User: The target is the bacterial CRISPR-associated endoribonuclease Cas2: MFYLVCFDIVDDSSRQKVAKALKGYGTRVQKSVFECPELTEKQFLKLKEKMEGLIDSGEDSVRYYRLCGQCLPQCELSGFGERPQKRNYKVL

The starting antibody Fv, with heavy (HC) and light (LC) chains each numbered sequentially, is: VH: EVQLVQSGAEVKKPGASVKVSCKASGYSFNIGIVHWVRQAPGQGLEWIGYIFPVFGSTTYRRKFQGRVTMTADTSTSTVYMELSSLRSEDTAVYYCARRDQEHPDEPFAYWGQGTLVTVSS VL: DVQVTQSPSSLSASVGDRVTITCRSSQSFYDVLDTELFSWYLHKPGKAPQLLIYEVSSRASGVPDRFSGSGSGTDFTLTISSLQPEDFATYYCQQSDNMRWTFGQGTKVEIK

The predicted pose of the binder on its target:
């Protein structure tokens, strides 16, 4: 399952722990945004449990957006992040 | 059924580049990462890196950074690995691999047949 | 990068023998989910590698019960309880860390 994980965390230490945990399963694509391309259902539930243990529910948030296989090829990228590895989709 | 079919064997001179292809069939190409692994003669398996084809996102083992480039063509369900500035120690069988989507806890469950790349004068 | 060291480099055994292969990681990894991402593969010349064990001790689909994995921290073990003729191959461990994968150097199991 592909998940886009976004977070808004007040405490610097908590934010760093969240980012470190997400590096185990995804790529940081923006300051507070990770792309997790291959989470299993078990891994996702454990990730949620870990995030809930790291954050302050009164002032922090973590959002988990699941993208379906039909939606993923429709995603677009502009600006920084277009790497020399070349795009493999065509502009129509 | 998932199948990974790689391009044929290649012979290259030192300093040249090689581009190996890996075409997926059966299951959705766009929802998983594809790994590249090699085995030099008489040596063990060596992980090179991966690509996430949908976004073209890559991660390379540090040793290959600057010499390896992975790309994808989602319209043909094909990934490519290009290795430049070839040396004799790059002579190896190159494999693509991915997990089974129906057994998502099993890493590297599907492997291509391998592509022999020979670097010789 | 993590280094993973297998031992022995090779061994000779007979059909029916119990075989034990060990791997040691240069550092203990756990992923964010406290799951040790450690796997074992079988590789025969001219064929693609075959997944045997994942997550330390789970058998992959279609893998016979004679294969078992164990370990934790930095030390991991593959055991073949009764070696069969088709089990003469090279075996590799693999560790995942931070979306990077490292194979051990391999253990060649040869017929005695």
């Amino acid at each position: 399952m592909f998940y886009l994980v976004c977070f808004d965390i007040v405490d610097d230490s908590s934010r760093q722990k969240v980012a470190k945990a997400l590096k185990g399963y995804g790529t940081r694509v923006q300051k507070s945004v990770f792309e997790c391309p291959e989470l299993t259902e078990k891994q996702f539930l454990k990730l949620k449990e870990k995030m809930e243990g790291l954050i302050d529910s009164g002032e922090d948030s973590v959002r988990y957006y699941r993208l379906c296989g039909q939606c993923l090829p429709q995603c677009e990228l502009s600006g920084f992040g277009e790497r020399p590895q070349k795009r493999n989709y065509k502009v129509l | 059924e998932v199948q990974l079919v790689q391009s044929g064997a290649e012979v290259k001179k030192p300093g040249a580049s090689v581009k190996v292809s890996c075409k997926a069939s059966g299951y959705s190409f766009n929802i998983g990462i594809v790994h590249w692994v090699r085995q030099a003669p008489g040596q063990g398996l060596e992980w090179i890196g991966y690509i996430f084809p949908v976004f073209g996102s890559t991660t390379y083992r540090r040793k290959f950074q600057g010499r390896v480039t992975m790309t994808a063509d989602t319209s043909t369900s094909t990934v490519y690995m290009e290795l430049s500035s070839l040396r004799s120690e790059d002579t190896a069988v190159y494999y693509c691999a991915r997990r089974d989507q129906e057994h998502p806890d099993e890493p590297f469950a599907y492997w291509g047949q391998g592509t022999l790349v020979t670097v010789s004068s | 990068d993590v280094q993973v060291t297998q031992s022995p480099s090779s061994l000779s055994a007979s059909v029916g023998d119990r075989v034990t292969i060990t791997c040691r990681s240069s550092q203990s990894f756990y992923d964010v989910l406290d799951t040790e991402l450690f796997s074992w593969y079988l590789h025969k010349p001219g064929k693609a590698p075959q997944l045997l064990i994942y997550e330390v001790s789970s058998r992959a689909s279609g893998v016979p019960d004679r294969f078992s994995g164990s370990g934790s921290g930095t030390d991991f073990t593959l055991t073949i309880s009764s070696l069969q003729p088709e089990d003469f191959a090279t075996y590799y461990c693999q560790q995942s860390d931070n979306m990077r994968w490292t194979f051990g150097q391999g253990t060649k199991v040869e017929i005695k």

Model: All structures and outcomes here are computed predictions, untested by experiment.

User: HC Ile31 touches target Gly69, while HC Asn30 has no stable contact. If HC p.Asn30Arg/p.Ile31Pro were made, would binding suffer?

Model: No, predicted binding holds about steady. Neither new residue keeps a contact, so touching Gly69 seems dispensable here. The starting design remains the incumbent.

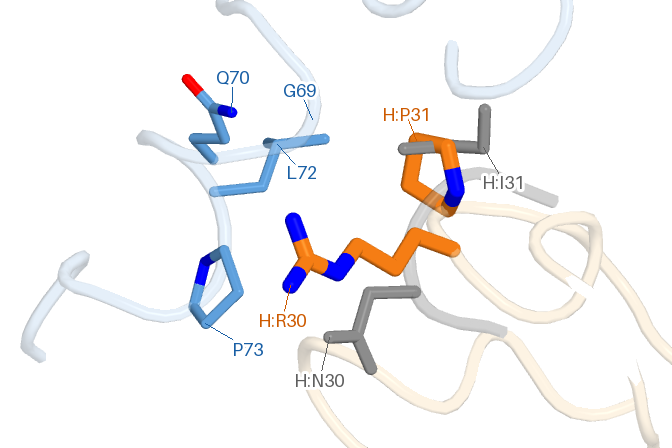
HC p.Asn30Arg/p.Ile31Pro near target Gly69 and Pro73, with old side chains gray, new ones orange and target residues blue. Only one of the repeated predictions is pictured each time, with dashes for its possible hydrogen bonds; the discussion ignores those that don't recur across predictions.

User: HC Val54 rests on target Leu72, and LC Leu33 on target Tyr25, Lys46 and Leu47. Say whether HC p.Val54Ile/LC p.Leu33Val hurts or helps.

Model: It hurts predicted binding and is dropped. No reliable pose emerges to explain why.

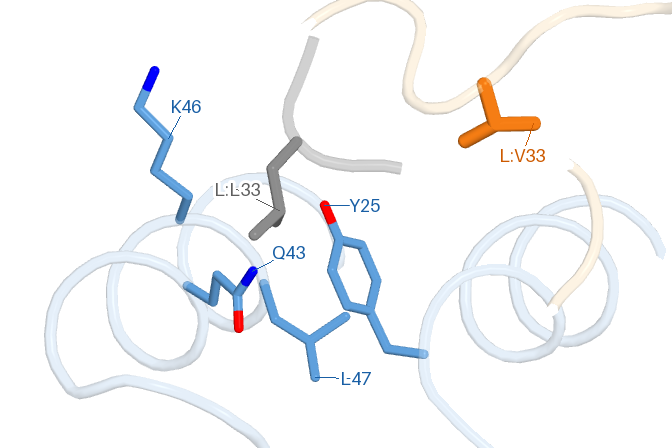
LC p.Leu33Val overlaid on the incumbent's pose, near target Tyr25, Lys46 and Leu47.

User: Classify HC p.Gly32Asn/p.Val54Tyr/p.Ser57Asn/LC p.Asp31Phe: enhancing, neutral or detrimental? The glycine grazes target Glu38, the valine meets Leu72, and the others lack stable contacts.

Model: Strongly detrimental in the prediction, so the incumbent stays. Tyrosine might crowd the valine's site, but the pose is uncertain and no change is isolated.

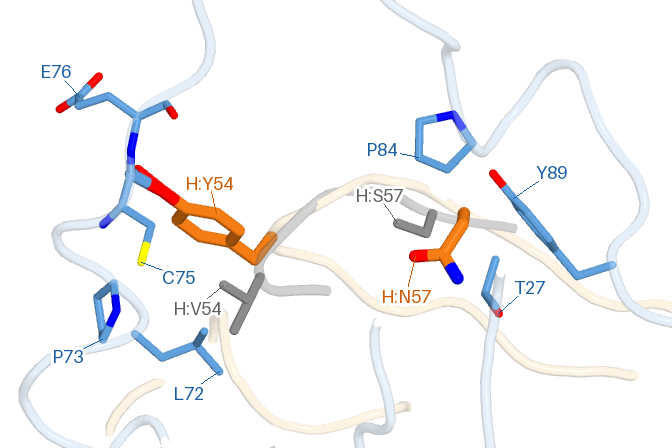
HC p.Val54Tyr/p.Ser57Asn near target Thr27, Leu72 and Pro73.

User: HC Phe55 lies against target Phe2, Glu35, Leu72 and Cys75. Can you tell me whether HC p.Phe55Ile/LC p.Leu33Phe, which also replaces the leucine on target Tyr25, damages the interface?

Model: Yes, predicted binding suffers badly, and the mutant is discarded. It cannot be placed confidently, though losing the HC ring's broad contact is a plausible cause.

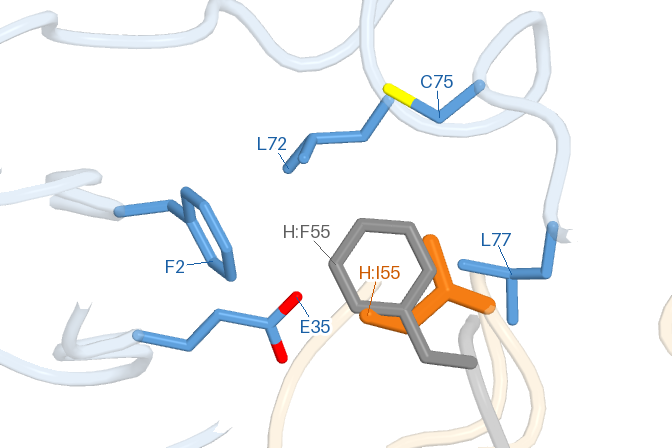
HC p.Phe55Ile near target Phe2, Glu35, Leu72 and Cys75.

User: LC Leu37 has no lasting target contact. Before I order LC p.Leu37Arg, does it hurt binding?

Model: No, it is predicted to help and becomes the incumbent. Arginine lies against target Tyr25 and hydrogen-bonds to the Gly24 backbone, probably because it has the reach and polar tip that leucine lacks.

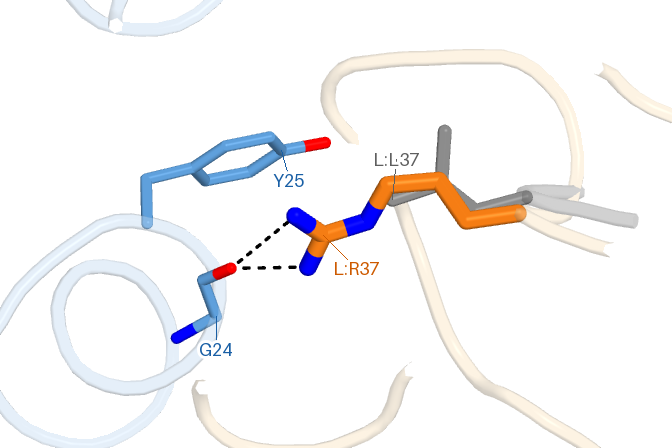
LC p.Leu37Arg near target Gly24 and Tyr25.

User: LC Met99 covers target Tyr25, Gly26 and Pro37. Would binding suffer with LC p.Met99Ala?

Model: Yes, modelled binding weakens, so methionine stays. Alanine only skims target residues 23–26, apparently too short to fill the space. LC Arg37 loses its hydrogen bond, and new ones from HC Ser57 and Thr59 do not compensate.

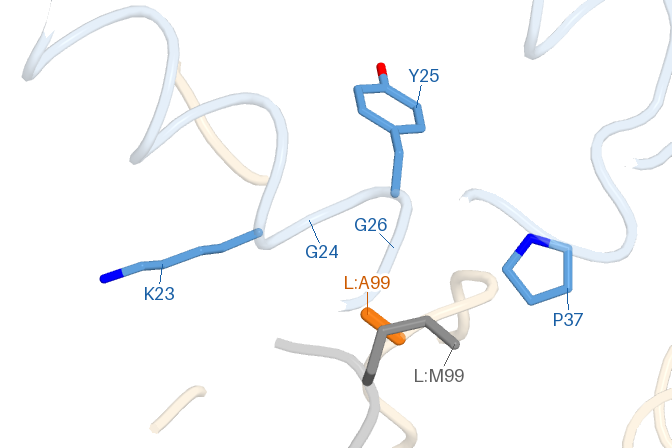
LC p.Met99Ala near target Tyr25, Gly26 and Pro37.

User: HC Asn30 now touches target Pro73, HC Ile33 meets target Pro37 and Glu38, HC Asp105 grazes target Thr40, and LC Phe38 has no steady partner. Does HC p.Asn30Leu/p.Ile33Leu/p.Asp105Glu/LC p.Phe38Leu hurt or help?

Model: It helps predicted binding, and all four changes carry forward. The HC leucines keep the old contacts, including a backbone hydrogen bond from position 33 to target Glu38. HC Glu105 settles against target Thr40, and LC Met99 adds target Gly24. Glutamate's extra length may contribute, but credit cannot be divided.

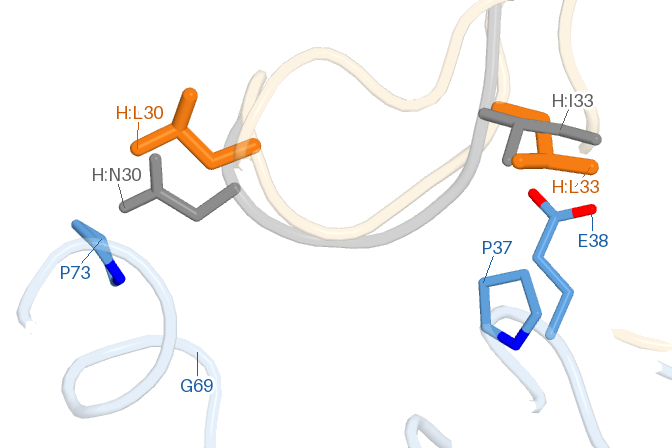
HC p.Asn30Leu/p.Ile33Leu near target Pro37, Glu38 and Pro73.

User: How would you classify HC p.Glu105Met, which replaces that glutamate on target Thr40?

Model: Detrimental to predicted affinity, so glutamate stays. Methionine still reaches Thr40, while LC Met99 loses target Gly24. With target Lys42 nearby, negative charge may matter alongside length.

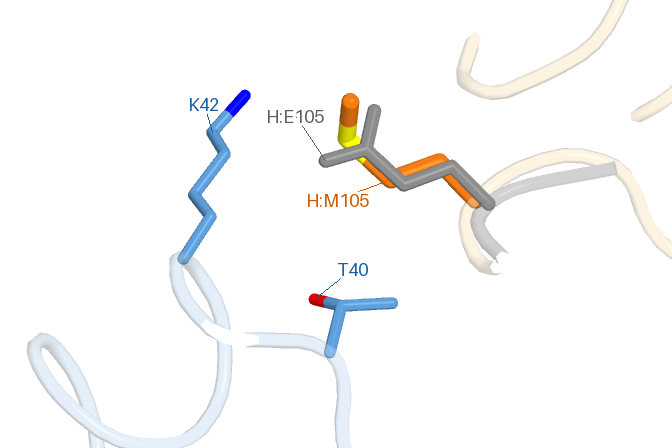
HC p.Glu105Met near target Thr40 and Lys42.

User: HC Phe52 contacts target Phe2 and Pro37. HC Val54 touches target Leu72, and its backbone bonds to Arg83. Does HC p.Phe52Leu/p.Val54Ile damage the interface?

Model: Yes, binding is expected to suffer, and the incumbent stands. Isoleucine adds target Pro73, but leucine misses Phe2, and HC Glu105 leaves target Thr40. The lost aromatic contact may outweigh the gain.

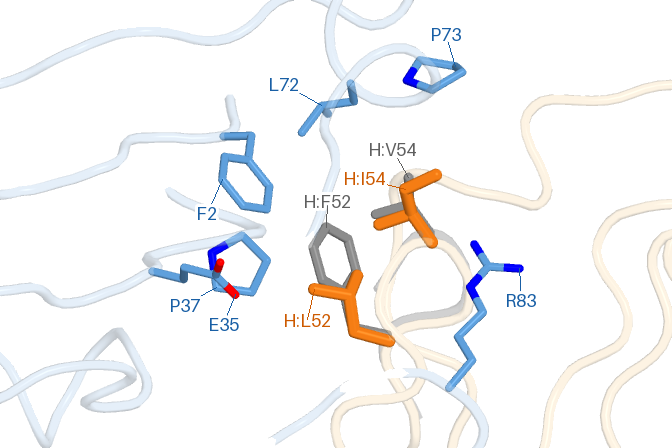
HC p.Phe52Leu/p.Val54Ile near target Phe2, Pro37 and Leu72.

User: LC Val32 touches target Ala21, and LC Glu55 forms a salt bridge with target Lys42. Before I order LC p.Val32Trp/p.Glu55Trp, does it hurt?

Model: Yes, predicted binding falls sharply, and neither change is kept. LC Trp32 adds target Tyr25, Leu47 and Lys50, but seemingly displaces LC Leu33 from the latter two. LC Trp55 merely brushes target Gln43, and losing the salt bridge probably adds to the cost.

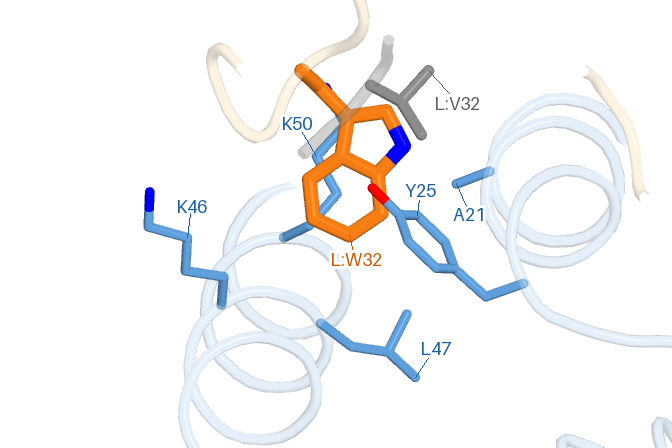
LC p.Val32Trp near target Ala21, Tyr25, Leu47 and Lys50.

User: HC Phe52 sits on target Phe2 and Pro37, while HC Pro53 grazes target Arg83. If HC p.Phe52Thr/p.Pro53Tyr were made, would binding suffer?

Model: Yes, computed binding worsens, so the incumbent stays. Threonine hardly reaches Pro37, and tyrosine finds no stable partner. HC Phe55 trades target Phe2 and Glu35 for Glu76 and Leu77, suggesting that the loop sits differently.

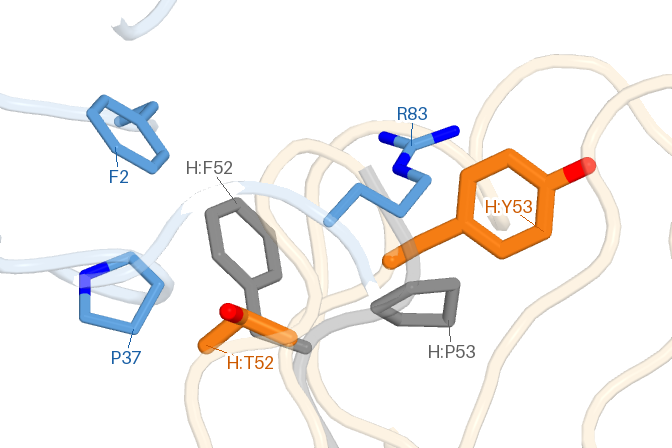
HC p.Phe52Thr/p.Pro53Tyr near target Phe2, Pro37 and Arg83.

User: Say whether HC p.Leu30Tyr/p.Phe55Asp/p.Gly56Asp/LC p.Asn98Leu hurts or helps. On the target, the old leucine meets Pro73, phenylalanine covers the Phe2–Leu72 patch, glycine brushes Arg83, and asparagine skims Lys23 and Gly24.

Model: It hurts predicted binding greatly and is dropped. There is no trustworthy pose, but putting charge against a largely hydrophobic patch could be costly.

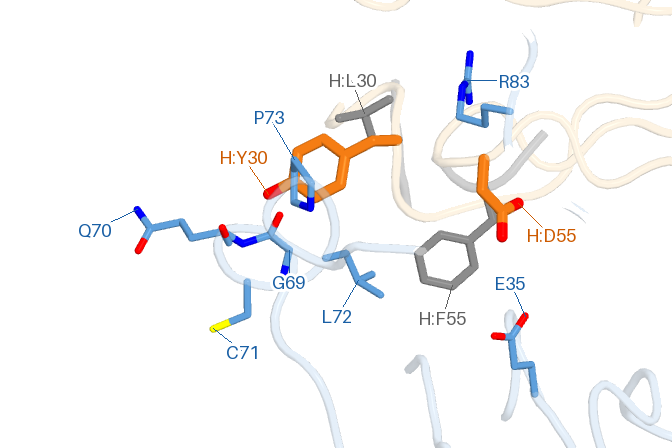
HC p.Leu30Tyr/p.Phe55Asp overlaid on the incumbent's pose, near target Glu35, Leu72 and Pro73.

User: HC Phe55 occupies that same patch, and LC Arg37 holds target Gly24 and Tyr25. Is HC p.Phe55Gln/LC p.Arg37Phe enhancing, neutral or detrimental?

Model: Severely detrimental as modelled, so the incumbent stands. The pose shifts, glutamine retains only target Leu72, and the new phenylalanine touches Tyr25 without bonding to Gly24. Two anchors probably weaken at once.

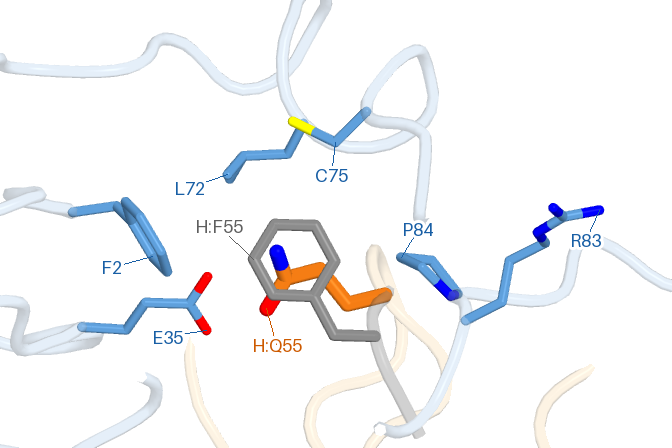
HC p.Phe55Gln near target Phe2, Glu35, Leu72 and Cys75.

User: HC Ile31 contacts target Gly69 and Leu72, and HC Pro104 rests on target Thr40. Can you tell me whether HC p.Ile31Met/p.Pro104Glu damages the interface?

Model: No, predicted binding benefits, making this the incumbent. Methionine keeps both contacts, while glutamate only brushes target Met1, Leu39 and Thr40. These contacts do not explain the gain.

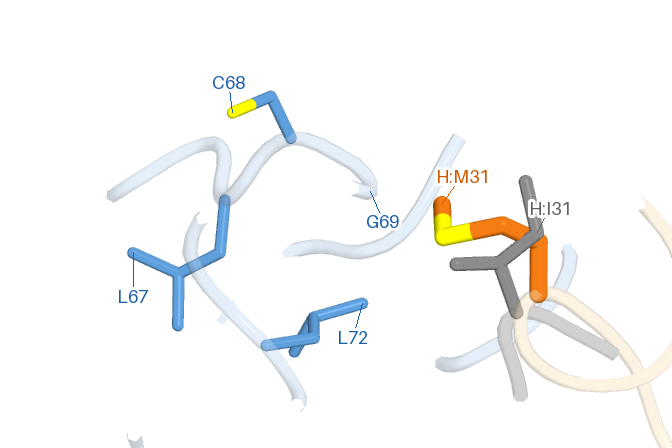
HC p.Ile31Met near target Gly69 and Leu72.

User: LC Thr35 grazes target Tyr25 and Lys46, and LC Arg100 has no stable contact. Before LC p.Thr35Asp/p.Arg100Ile goes on the order sheet, does it hurt?

Model: No, it is predicted to help, and both changes carry forward. Aspartate hydrogen-bonds to target Gln43 and Tyr25, taking over the tyrosine from LC Asp31. Target Lys46 loses contact with LC Leu33 but bonds to the LC Asp34 backbone. This polar network may explain the gain, though isoleucine could contribute without a steady contact.

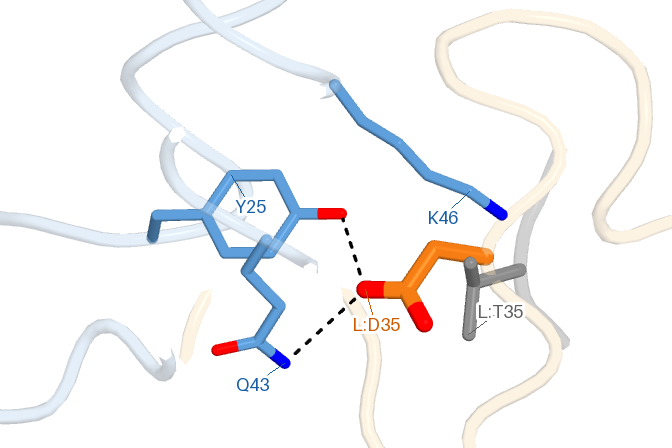
LC p.Thr35Asp near target Tyr25, Gln43 and Lys46.

User: Would binding suffer with HC p.Phe52Leu/p.Val54Ile/p.Ser57Thr/p.Glu104Pro? On the target, phenylalanine meets Phe2 and Pro37, valine engages Leu72, Pro73 and Arg83, serine has no steady partner, and glutamate skims the Thr40 area.

Model: Yes, predicted binding suffers heavily, and nothing is kept. Leucine and isoleucine preserve the packing, threonine reaches target Thr27, and proline meets Thr40. However, the backbone bond to Arg83 disappears and LC Met99 leaves target Pro37, which may explain part of the drop.

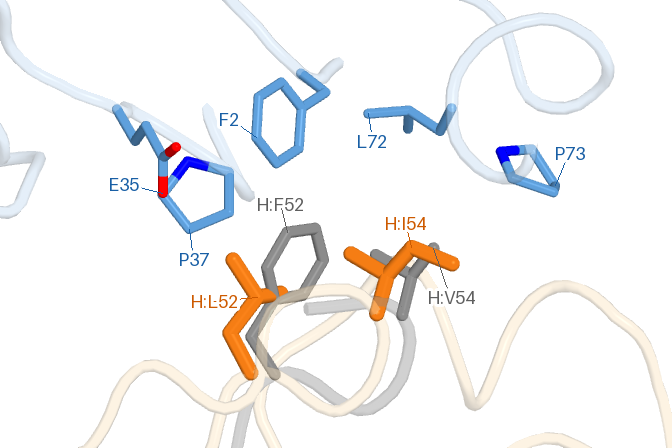
HC p.Phe52Leu/p.Val54Ile near target Phe2, Pro37, Leu72 and Pro73.

User: Does HC p.Leu30Asn/p.Met31Leu/p.Val54Ile/LC p.Ser58Asn hurt or help? The old HC residues together engage target Gly69, Leu72, Pro73 and Arg83, while the serine lacks stable contacts.

Model: It hurts modelled binding, so the incumbent stays. HC positions 30 and 31 disengage, and isoleucine keeps its packing but loses the Arg83 bond. Either loss could contribute.

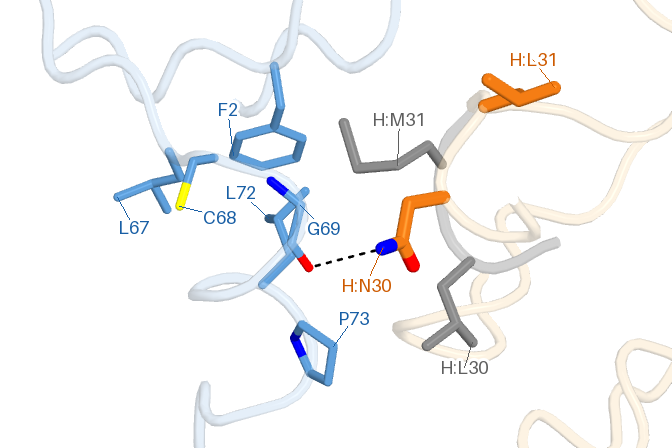
HC p.Leu30Asn/p.Met31Leu near target Gly69, Leu72 and Pro73.

User: Classify HC p.Phe52Tyr, at the ring touching target Phe2 and Pro37: enhancing, neutral or detrimental?

Model: Detrimental to predicted affinity, so phenylalanine stays. Tyrosine keeps both contacts, and the LC even gains target Lys20 and Lys46, so contacts alone give no explanation. The hydroxyl may be costly to bury against nonpolar residues.

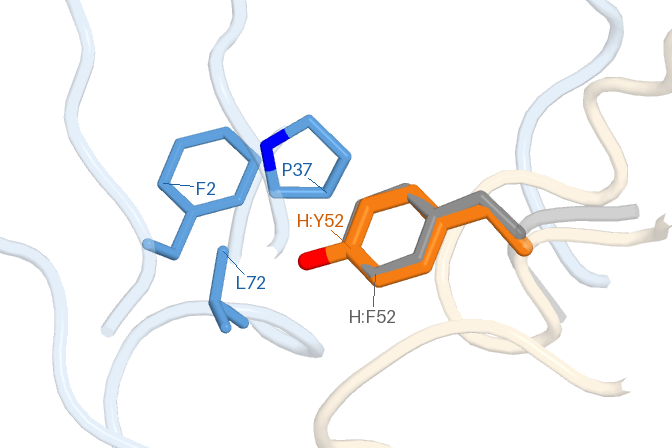
HC p.Phe52Tyr near target Phe2, Pro37 and Leu72.

User: Which design is best overall?

Model: The incumbent, carrying HC p.Asn30Leu/p.Ile31Met/p.Ile33Leu/p.Pro104Glu/p.Asp105Glu and LC p.Thr35Asp/p.Leu37Arg/p.Phe38Leu/p.Arg100Ile: VH: EVQLVQSGAEVKKPGASVKVSCKASGYSFLMGLVHWVRQAPGQGLEWIGYIFPVFGSTTYRRKFQGRVTMTADTSTSTVYMELSSLRSEDTAVYYCARRDQEHEEEPFAYWGQGTLVTVSS VL: DVQVTQSPSSLSASVGDRVTITCRSSQSFYDVLDDERLSWYLHKPGKAPQLLIYEVSSRASGVPDRFSGSGSGTDFTLTISSLQPEDFATYYCQQSDNMIWTFGQGTKVEIK

It is predicted to bind far better than the start, with moderate confidence in its interface.

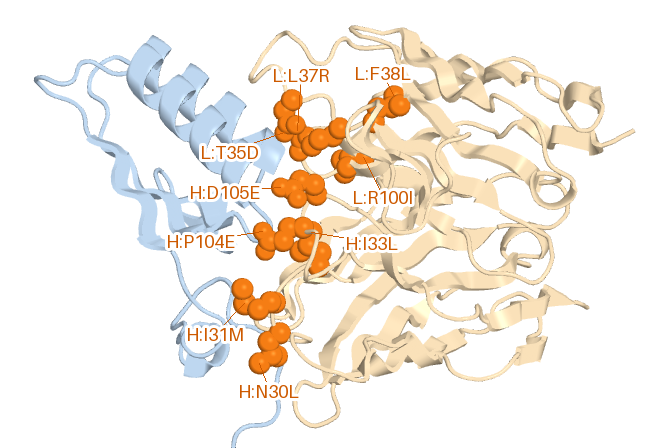
The final complex, with Cas2 pale blue, the binder pale orange and side chains that differ from the start as orange spheres.

User: What does this target want from a binder?

Model: The predictions favor hydrophobic HC residues over target Phe2, Pro37, Leu72 and Pro73: phenylalanines at 52 and 55, supported by Leu30, Met31, Leu33 and a compact Val54. LC Leu33 and Met99 supply nonpolar bulk around target Tyr25.

Around that packing, they favor matched polar groups. LC Arg37 bonds to the target Gly24 backbone, and LC Asp35 to target Tyr25 and Gln43. Salt bridges join HC Arg99 to target Glu38 and LC Glu55 to target Lys42, while acidic HC Glu105 meets target Thr40.

Single changes argue against a hydroxyl on HC Phe52, methionine at HC 105 and alanine at LC 99. Combined changes suggest, less directly, avoiding replacement of HC Phe55, larger residues at HC 54, and tryptophans that displace existing contacts or remove a salt bridge.